Target, a DUF4469 domain-containing protein from Botrimarina (possibly a single domain of it): MNLSTEAYGAVFAGGSVVLFARVAYSDESLVAPGDLSTAVYSVEEIDPCGVVDPVPVTGHTNVAVSPASLLSVGLETGSPWDVDEEGFNFRHEIDITAAPAFATAGKSYRIRFVLTPTAGQPIVVRFLIEAL

Starting binder, an antibody Fv comprising VH and VL: VH: DVQLQESGPSLVKPSQTLSLTCSVTGDSITNNSWSWIRKFPGNRLEYMGFVDALGETTYNPSLKSRISITRDTSKNQYYLDLNSVTTEDTATYYCANLAGDYWGQGTLVTVSA VL: DIVLTQSPATLSVTPGNSVSLSCRASQSVSDLLHWYQQKSHESPRLLIKYATTLESGIPSRFSGSGSGTDFTLSINSVETEDFGMYFCQQLASSTYTFGGGTKLEIK

Folding the sequences together gives this model.
Amino acid sequence: MNLSTEAYGAVFAGGSVVLFARVAYSDESLVAPGDLSTAVYSVEEIDPCGVVDPVPVTGHTNVAVSPASLLSVGLETGSPWDVDEEGFNFRHEIDITAAPAFATAGKSYRIRFVLTPTAGQPIVVRFLIEAL
Amino acid sequence: DVQLQESGPSLVKPSQTLSLTCSVTGDSITNNSWSWIRKFPGNRLEYMGFVDALGETTYNPSLKSRISITRDTSKNQYYLDLNSVTTEDTATYYCANLAGDYWGQGTLVTVSA
Amino acid sequence: DIVLTQSPATLSVTPGNSVSLSCRASQSVSDLLHWYQQKSHESPRLLIKYATTLESGIPSRFSGSGSGTDFTLSINSVETEDFGMYFCQQLASSTYTFGGGTKLEIK
Repeated sequence: MNLSTEAYGAVFAGGSVVLFARVAYSDESLVAPGDLSTAVYSVEEIDPCGVVDPVPVTGHTNVAVSPASLLSVGLETGSPWDVDEEGFNFRHEIDITAAPAFATAGKSYRIRFVLTPTAGQPIVVRFLIEAL
Repeated sequence: DVQLQESGPSLVKPSQTLSLTCSVTGDSITNNSWSWIRKFPGNRLEYMGFVDALGETTYNPSLKSRISITRDTSKNQYYLDLNSVTTEDTATYYCANLAGDYWGQGTLVTVSA
Repeated sequence: DIVLTQSPATLSVTPGNSVSLSCRASQSVSDLLHWYQQKSHESPRLLIKYATTLESGIPSRFSGSGSGTDFTLSINSVETEDFGMYFCQQLASSTYTFGGGTKLEIK
């Protein structure tokens, strides 16, 4: 079974975000950085009504992230994670120095991470971001 | 023991489409992302593009929409189509996974009149 | 576009000696750099992933270091099977560019 989570947030247009999540297998064991062979993310501008197909964001399509920089072995706690007391093991800041990721105020964006384990099915982590 | 094997023509005429197949054994192609890479005479490697585990593709912009990478999950194969080839497309073509730890043996494709 | 410059283009070494191969990026690629070996008539072989992580099955005489723009592949006590081409590859942009390669040859 593929794991898929979707979180929501907002950012001022032209800015960036730091993304936090807790990523676990269906048996609740944590996905560890050593479990992954690759991790990539893509950003798309989306139509919340589903009428218009998603539009890839230039410079933010299938961008590689090293598993060790993306995941921690155990859970970490503290600000800004306020979802619960258990914590997170996933953290990534979208790098916008070469190209903006969330350029247009009033638009919605989906960030999709595809985590490829050394064995088994891919794990998808998604974030929905509103640009203000 | 994932294994990749390229197949296709070794000779293609200019202006035609180069079409190659990569057969994957030892795992489902939906469990990985799969690439095409080519090596020109003179030992220069060029990353051509890949199809991810969800079926989404990414292509090297230098190929200017001449490239198409597709897959057939029922055959456990993925494909390269390169349109409008010229002699400059003569190279050894490799299939590989995105992580780069599985490679096919490579197939030399010559573009010649 | 991210350009990877490998130097030297050719490196002659006597087996048993140690060598270092350089890869420089035109802009920061963080730790998103892989090293490959390619011997004559063989496919590329992944040696080092994410700048410093040794791939499973690769002898420990291989190591990688660096981050950002300057990267080094080191081979301690070169063995005769180590001769061939070495390539770096960046993954920081989706062009996944390779360097031009360094040929390691017997002195």

Residues were numbered sequentially along each chain, not by an antibody scheme; binder residues carry the prefix VH or VL, and all others belong to the target. The site lay mainly on target strands, at S37 to V40, S42, E44, N62 to A64, R112, V114, T116, V124 and R126. Loops supplied P56, T61, V65, S66 and G120 to P122, and a helix supplied P67.

In the starting complex, VH N31 lay against G120, VH A53 against P122 and VH L54 against V124, while VH L98 and VH A99 met T38 and S37, respectively. VH F50, VH T58 and VL Y96 converged on N62. VL D31, VL L32, VL Y50 and VL L91 covered the stretch from A64 to P67.

All structures and binding changes described here were computed, not measured. Each mutant was compared with the parent sequence, the best design up to that point.

## Mutant 1: VL Y50L

According to the structural model, VL Y50L greatly decreased binding to the target. In the parent sequence, this CDR-L2 tyrosine formed a hydrogen bond to the backbone of S37 and rested against S66 and P67. Leucine has neither a hydroxyl nor a flat ring, so it probably could not reproduce that arrangement. The mutant could not be placed reliably on the target, and the edit was dropped.

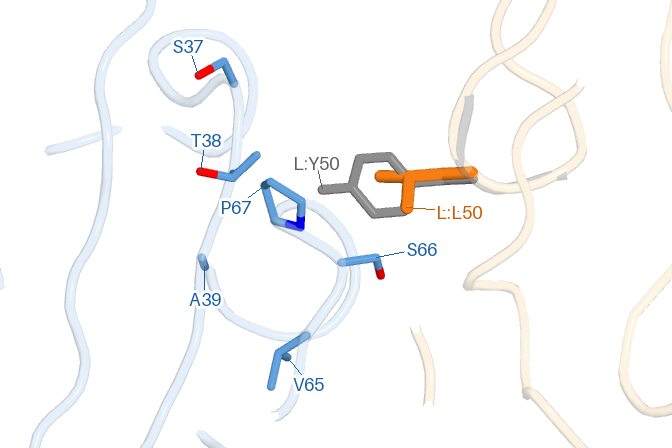
VL Y50L overlaid on the parent's pose near target S37, S66 and P67, with the old side chain in gray, the new one in orange and target residues in blue. Each close-up shows one of several predicted models, with close polar atoms joined by dashes; only those that persist from model to model count as bonds in the text.

## Mutant 2: VH F50W and VL Y50K

Given VH F50W and VL Y50K, the model expected sharply diminished binding. VH F50, in CDR-H2, had lain against N62, where tryptophan would need more room. At VL position 50, a flexible, charged lysine replaced the ring that had bridged S37 and P67. No dependable complex emerged, and the loss could not be assigned to either edit alone. Neither was kept.

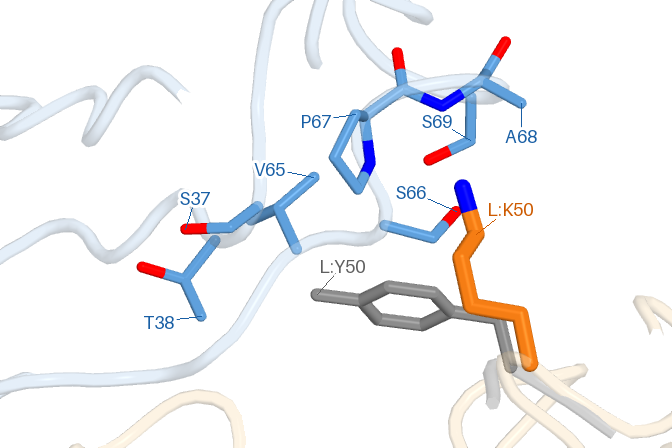
VL Y50K overlaid on the parent's pose, with target S37, T38 and V65 to S69.

## Mutant 3: VH N32D and VH L54F

With VH N32D and VH L54F, the binder was predicted to hold the target more tightly. VH position 32, in CDR-H1, only grazed T116, whether as asparagine or as aspartate. In CDR-H2, VH L54 had contacted V124, whereas VH F54 also reached N2, V114 and P122. Broader coverage of this largely nonpolar patch by the ring was a plausible explanation, although the edits were not tested separately. Both entered the parent sequence.

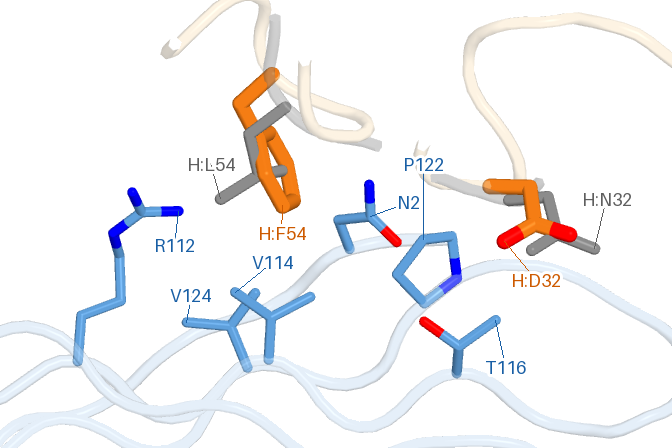
VH L54F and VH N32D, with target N2, V114, T116, P122 and V124.

## Mutant 4: VH L98F

Owing to VH L98F, the modelled complex weakened greatly. This CDR-H3 leucine, which met T38 in the starting complex, made only a glancing contact with V40 in the current parent sequence. The mutant's position on the target was uncertain. A rigid ring may have crowded the interface or disturbed the loop, but so light a contact did not explain so large a loss. VH L98 was retained.

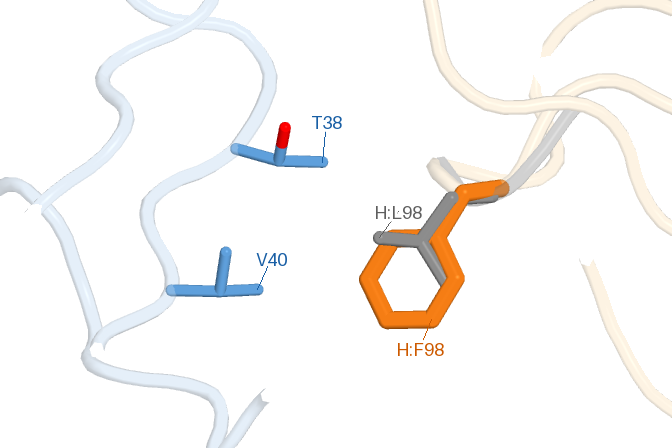
VH L98F beside target T38 and V40.

## Mutant 5: VH F54Y

Under VH F54Y, the predicted affinity moved downward. Tyrosine preserved the contacts with V114 and V124 but lost those with N2 and P122. Its hydroxyl, the only difference from phenylalanine, gained no hydrogen bond to the target, and the ring may have shifted to avoid burying an unpaired polar group. The parent sequence kept VH F54.

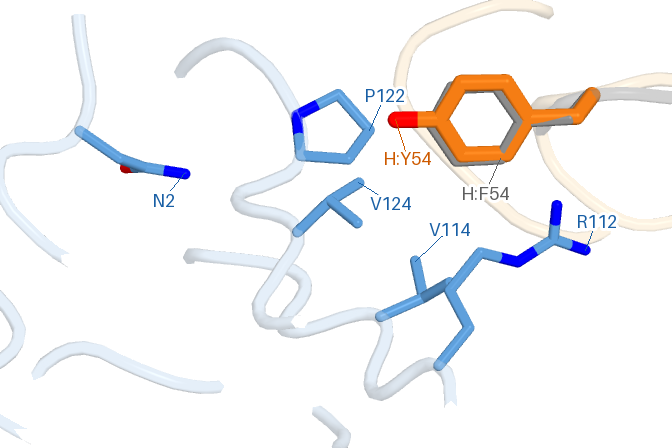
VH F54Y among target N2, R112, V114, P122 and V124.

## Mutant 6: VL D31N

According to the model, VL D31N decreased binding by a wide margin. The aspartate, in CDR-L1, had formed a hydrogen bond with S66, and the asparagine mutant yielded no trustworthy arrangement. Asparagine is similar in size and can also form hydrogen bonds, which suggested that the charged carboxylate itself mattered, perhaps as the stronger acceptor. The edit was discarded.

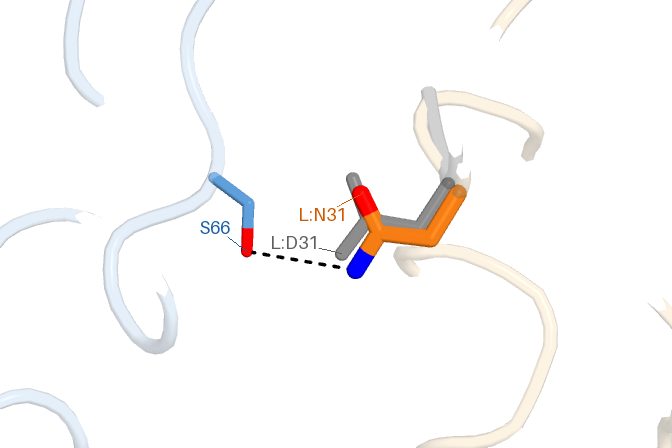
VL D31N beside target S66.

## Mutant 7: VH L98V

Given VH L98V, the model expected much poorer binding. The leucine had only brushed V40, and the contacts of the shorter valine could not be established. Because a larger and a smaller side chain had both fared badly, leucine may have helped to shape CDR-H3, a role that its target contacts would not reveal. The parent sequence was unchanged.

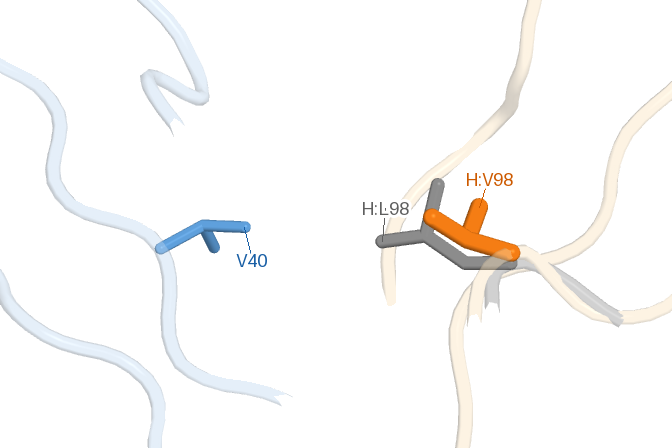
VH L98V overlaid on the parent's pose near target V40.

## Mutant 8: VH E56L

Carrying VH E56L, the binder bound the target more tightly in the prediction. The CDR-H2 glutamate had made only marginal contact with N62 and R112, with no salt bridge to the arginine. Leucine instead settled against T61. The gain probably came from exchanging a poorly paired charge, which is costly to shield from water, for a nonpolar contact. VH E56L was carried forward.

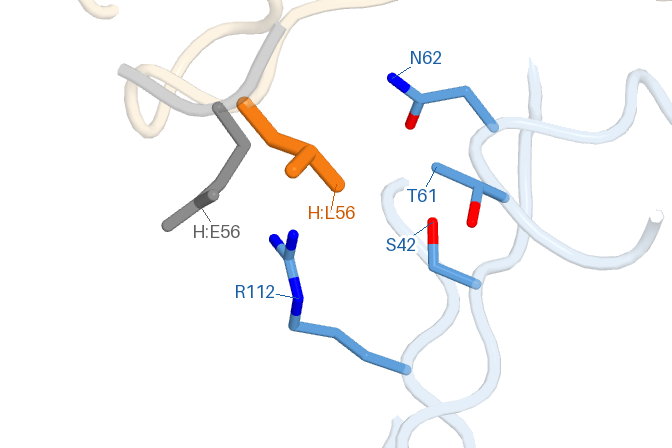
VH E56L with target S42, T61, N62 and R112.

## Mutant 9: VL S30A and VL L32K

Owing to the combination of VL S30A and VL L32K, the predicted complex became far weaker. Both positions lay in CDR-L1: VL S30 had no persistent target contact, whereas VL L32 fitted against A64, V65 and S66. The mutant had no well-defined binding geometry. Placing a charge against this uncharged stretch seemed the likelier cause, but an effect of the alanine could not be excluded. Neither edit was retained.

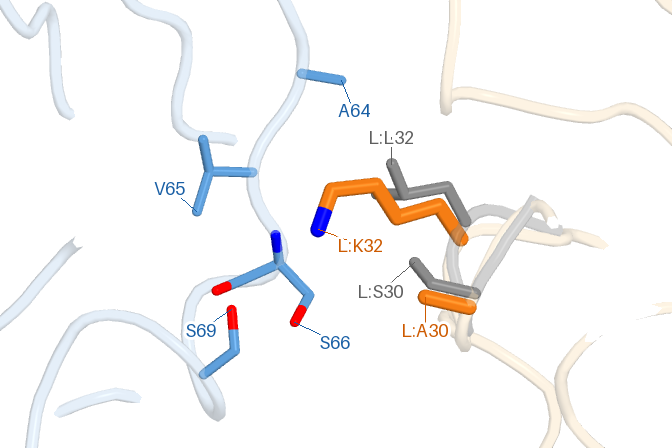
VL L32K and VL S30A overlaid on the parent's pose near target A64, V65, S66 and S69.

## Mutant 10: VH D52S and VL L32F

Under VH D52S and VL L32F, the computed affinity fell steeply. In the parent sequence, VH D52 of CDR-H2 formed a salt bridge with R112, which a neutral serine cannot do. Phenylalanine meanwhile added bulk where VL L32 had met A64 to S66. Either change could have been responsible, and the mutant's contacts were too uncertain to interpret. Both were dropped.

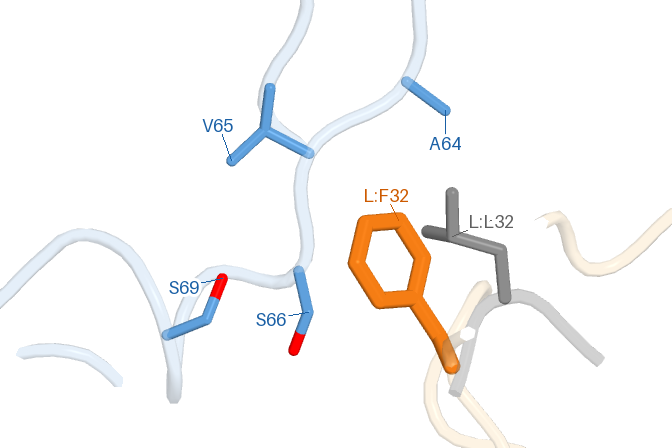
VL L32F with target A64, V65, S66 and S69.

## Mutant 11: VH D52E

According to the structural model, VH D52E strongly decreased binding. Glutamate kept the negative charge that had paired with R112 but lengthened the side chain by a methylene group, and no credible complex was obtained. Charge alone therefore appeared insufficient; the salt bridge, or the loop around it, probably depended on the shorter reach of aspartate. VH D52 stayed.

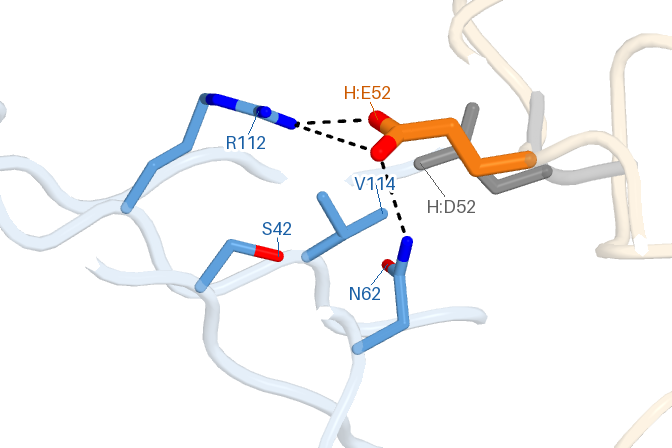
VH D52E with target S42, N62, R112 and V114.

## Mutant 12: VL L32R

Given VL L32R, the expected binding was greatly diminished. A long, charged side chain replaced the leucine that had lain along A64, V65 and S66, and the binder's placement became uncertain. This time the position was edited alone, so a change there was sufficient for the loss. A need for a compact nonpolar residue would also fit the lysine and phenylalanine mutants, although each carried a second edit. VL L32 was kept.

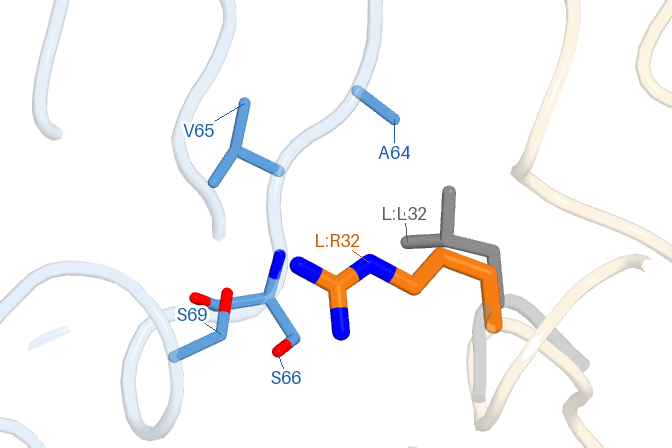
VL L32R overlaid on the parent's pose near target A64, V65, S66 and S69.

## Mutant 13: VL Y50D

With VL Y50D, the binder was predicted to hold the target far more loosely. The model did not settle on a complex, so the new contacts were unknown. Aspartate can form hydrogen bonds, but it was probably too short to reach the S37 backbone as tyrosine had, and it offered little nonpolar surface to P67. The edit was not adopted.

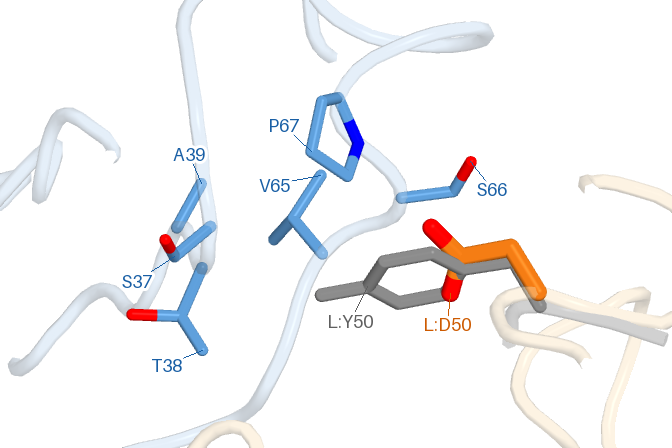
VL Y50D with target S37 to A39 and V65 to P67.

## Mutant 14: VL Y50L

Owing to VL Y50L, now made in the updated parent sequence, the modelled complex again weakened severely. The tyrosine had still linked the S37 backbone to S66 and P67, and its removal once more left no reliable placement. The VH edits acquired since mutant 1 had evidently not made it dispensable, and VL Y50 remained.

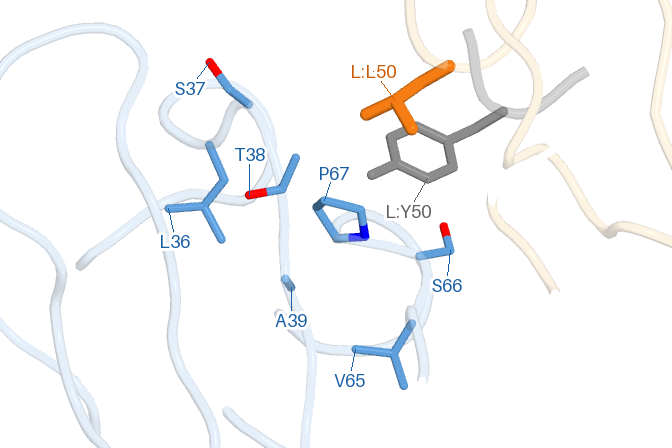
VL Y50L with target L36 to A39 and V65 to P67.

## Mutant 15: VH F50I

Under VH F50I, the predicted affinity moved upward. Isoleucine lay against N62, as phenylalanine had, and the differences appeared elsewhere. VH N31 gained packing against P122, VH L56 against P56 and VH T58 against N62, while VH F54 lost its contact with P122. The smaller side chain may have allowed the VH loops to reseat on the target. The edit was retained.

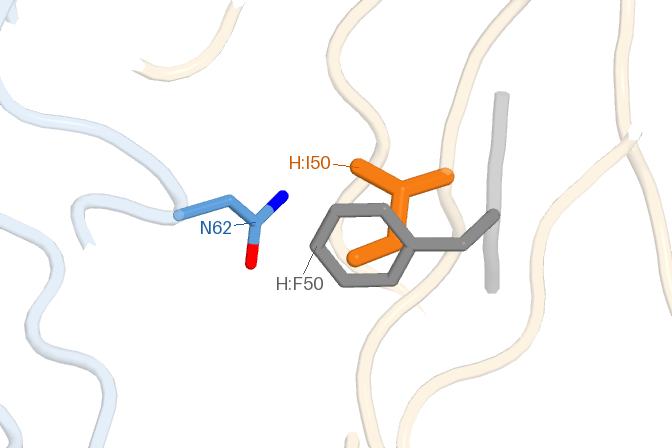
VH F50I beside target N62.

## The resulting design

Mutant 15 was the best design overall. It carried VH N32D, VH F50I, VH L54F and VH E56L with an unchanged VL, and was predicted to bind far better than the starting binder, through a confidently modelled interface.

Final sequence: VH: DVQLQESGPSLVKPSQTLSLTCSVTGDSITNDSWSWIRKFPGNRLEYMGIVDAFGLTTYNPSLKSRISITRDTSKNQYYLDLNSVTTEDTATYYCANLAGDYWGQGTLVTVSA VL: DIVLTQSPATLSVTPGNSVSLSCRASQSVSDLLHWYQQKSHESPRLLIKYATTLESGIPSRFSGSGSGTDFTLSINSVETEDFGMYFCQQLASSTYTFGGGTKLEIK

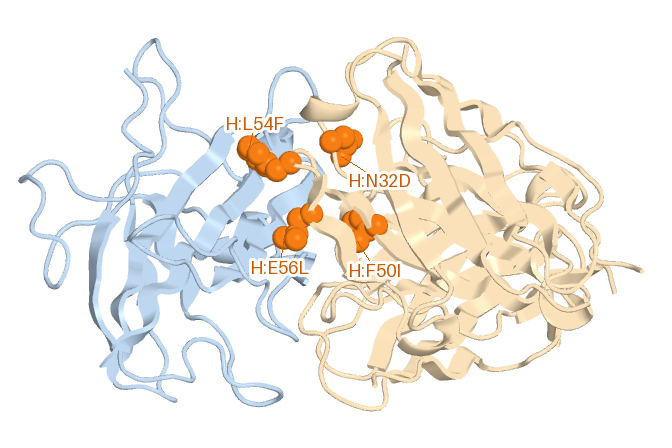
The whole final complex, with the target in pale blue, the binder in pale orange and the side chains that differ from the start as orange spheres.

## What the predictions favored

In CDR-H2, the predictions favored nonpolar side chains around well-placed polar ones. The nonpolar set comprised VH I50 against N62, VH F54 against R112, V114 and V124, and VH L56 against P56 and T61. VH D52 supplied the short acidic partner for R112, and VH T58 formed hydrogen bonds with T61 and N62. Hydrogen bonds involving backbone atoms also joined VH L56 and VL Y96 to N62.

Elsewhere, they favored the original residues: a tyrosine at VL 50 spanning S37 and P67, an aspartate at VL 31 for S66, and leucines at VL 32 for A64 to S66 and at VH 98 for T38. VH N31, on Q121 and P122, and VL L91, on A64, completed the interface but, like VH T58 and VL Y96, were never varied. The separate value of VH D32 remained unknown.

The predictions disfavored replacing the VL Y50 ring, neutralizing VL D31, placing a positive charge at VL 32, lengthening VH D52, resizing VH L98 and, less severely, adding a hydroxyl to VH F54. Even conservative substitutions were costly at several of these positions, and every predicted gain included a nonpolar replacement in CDR-H2.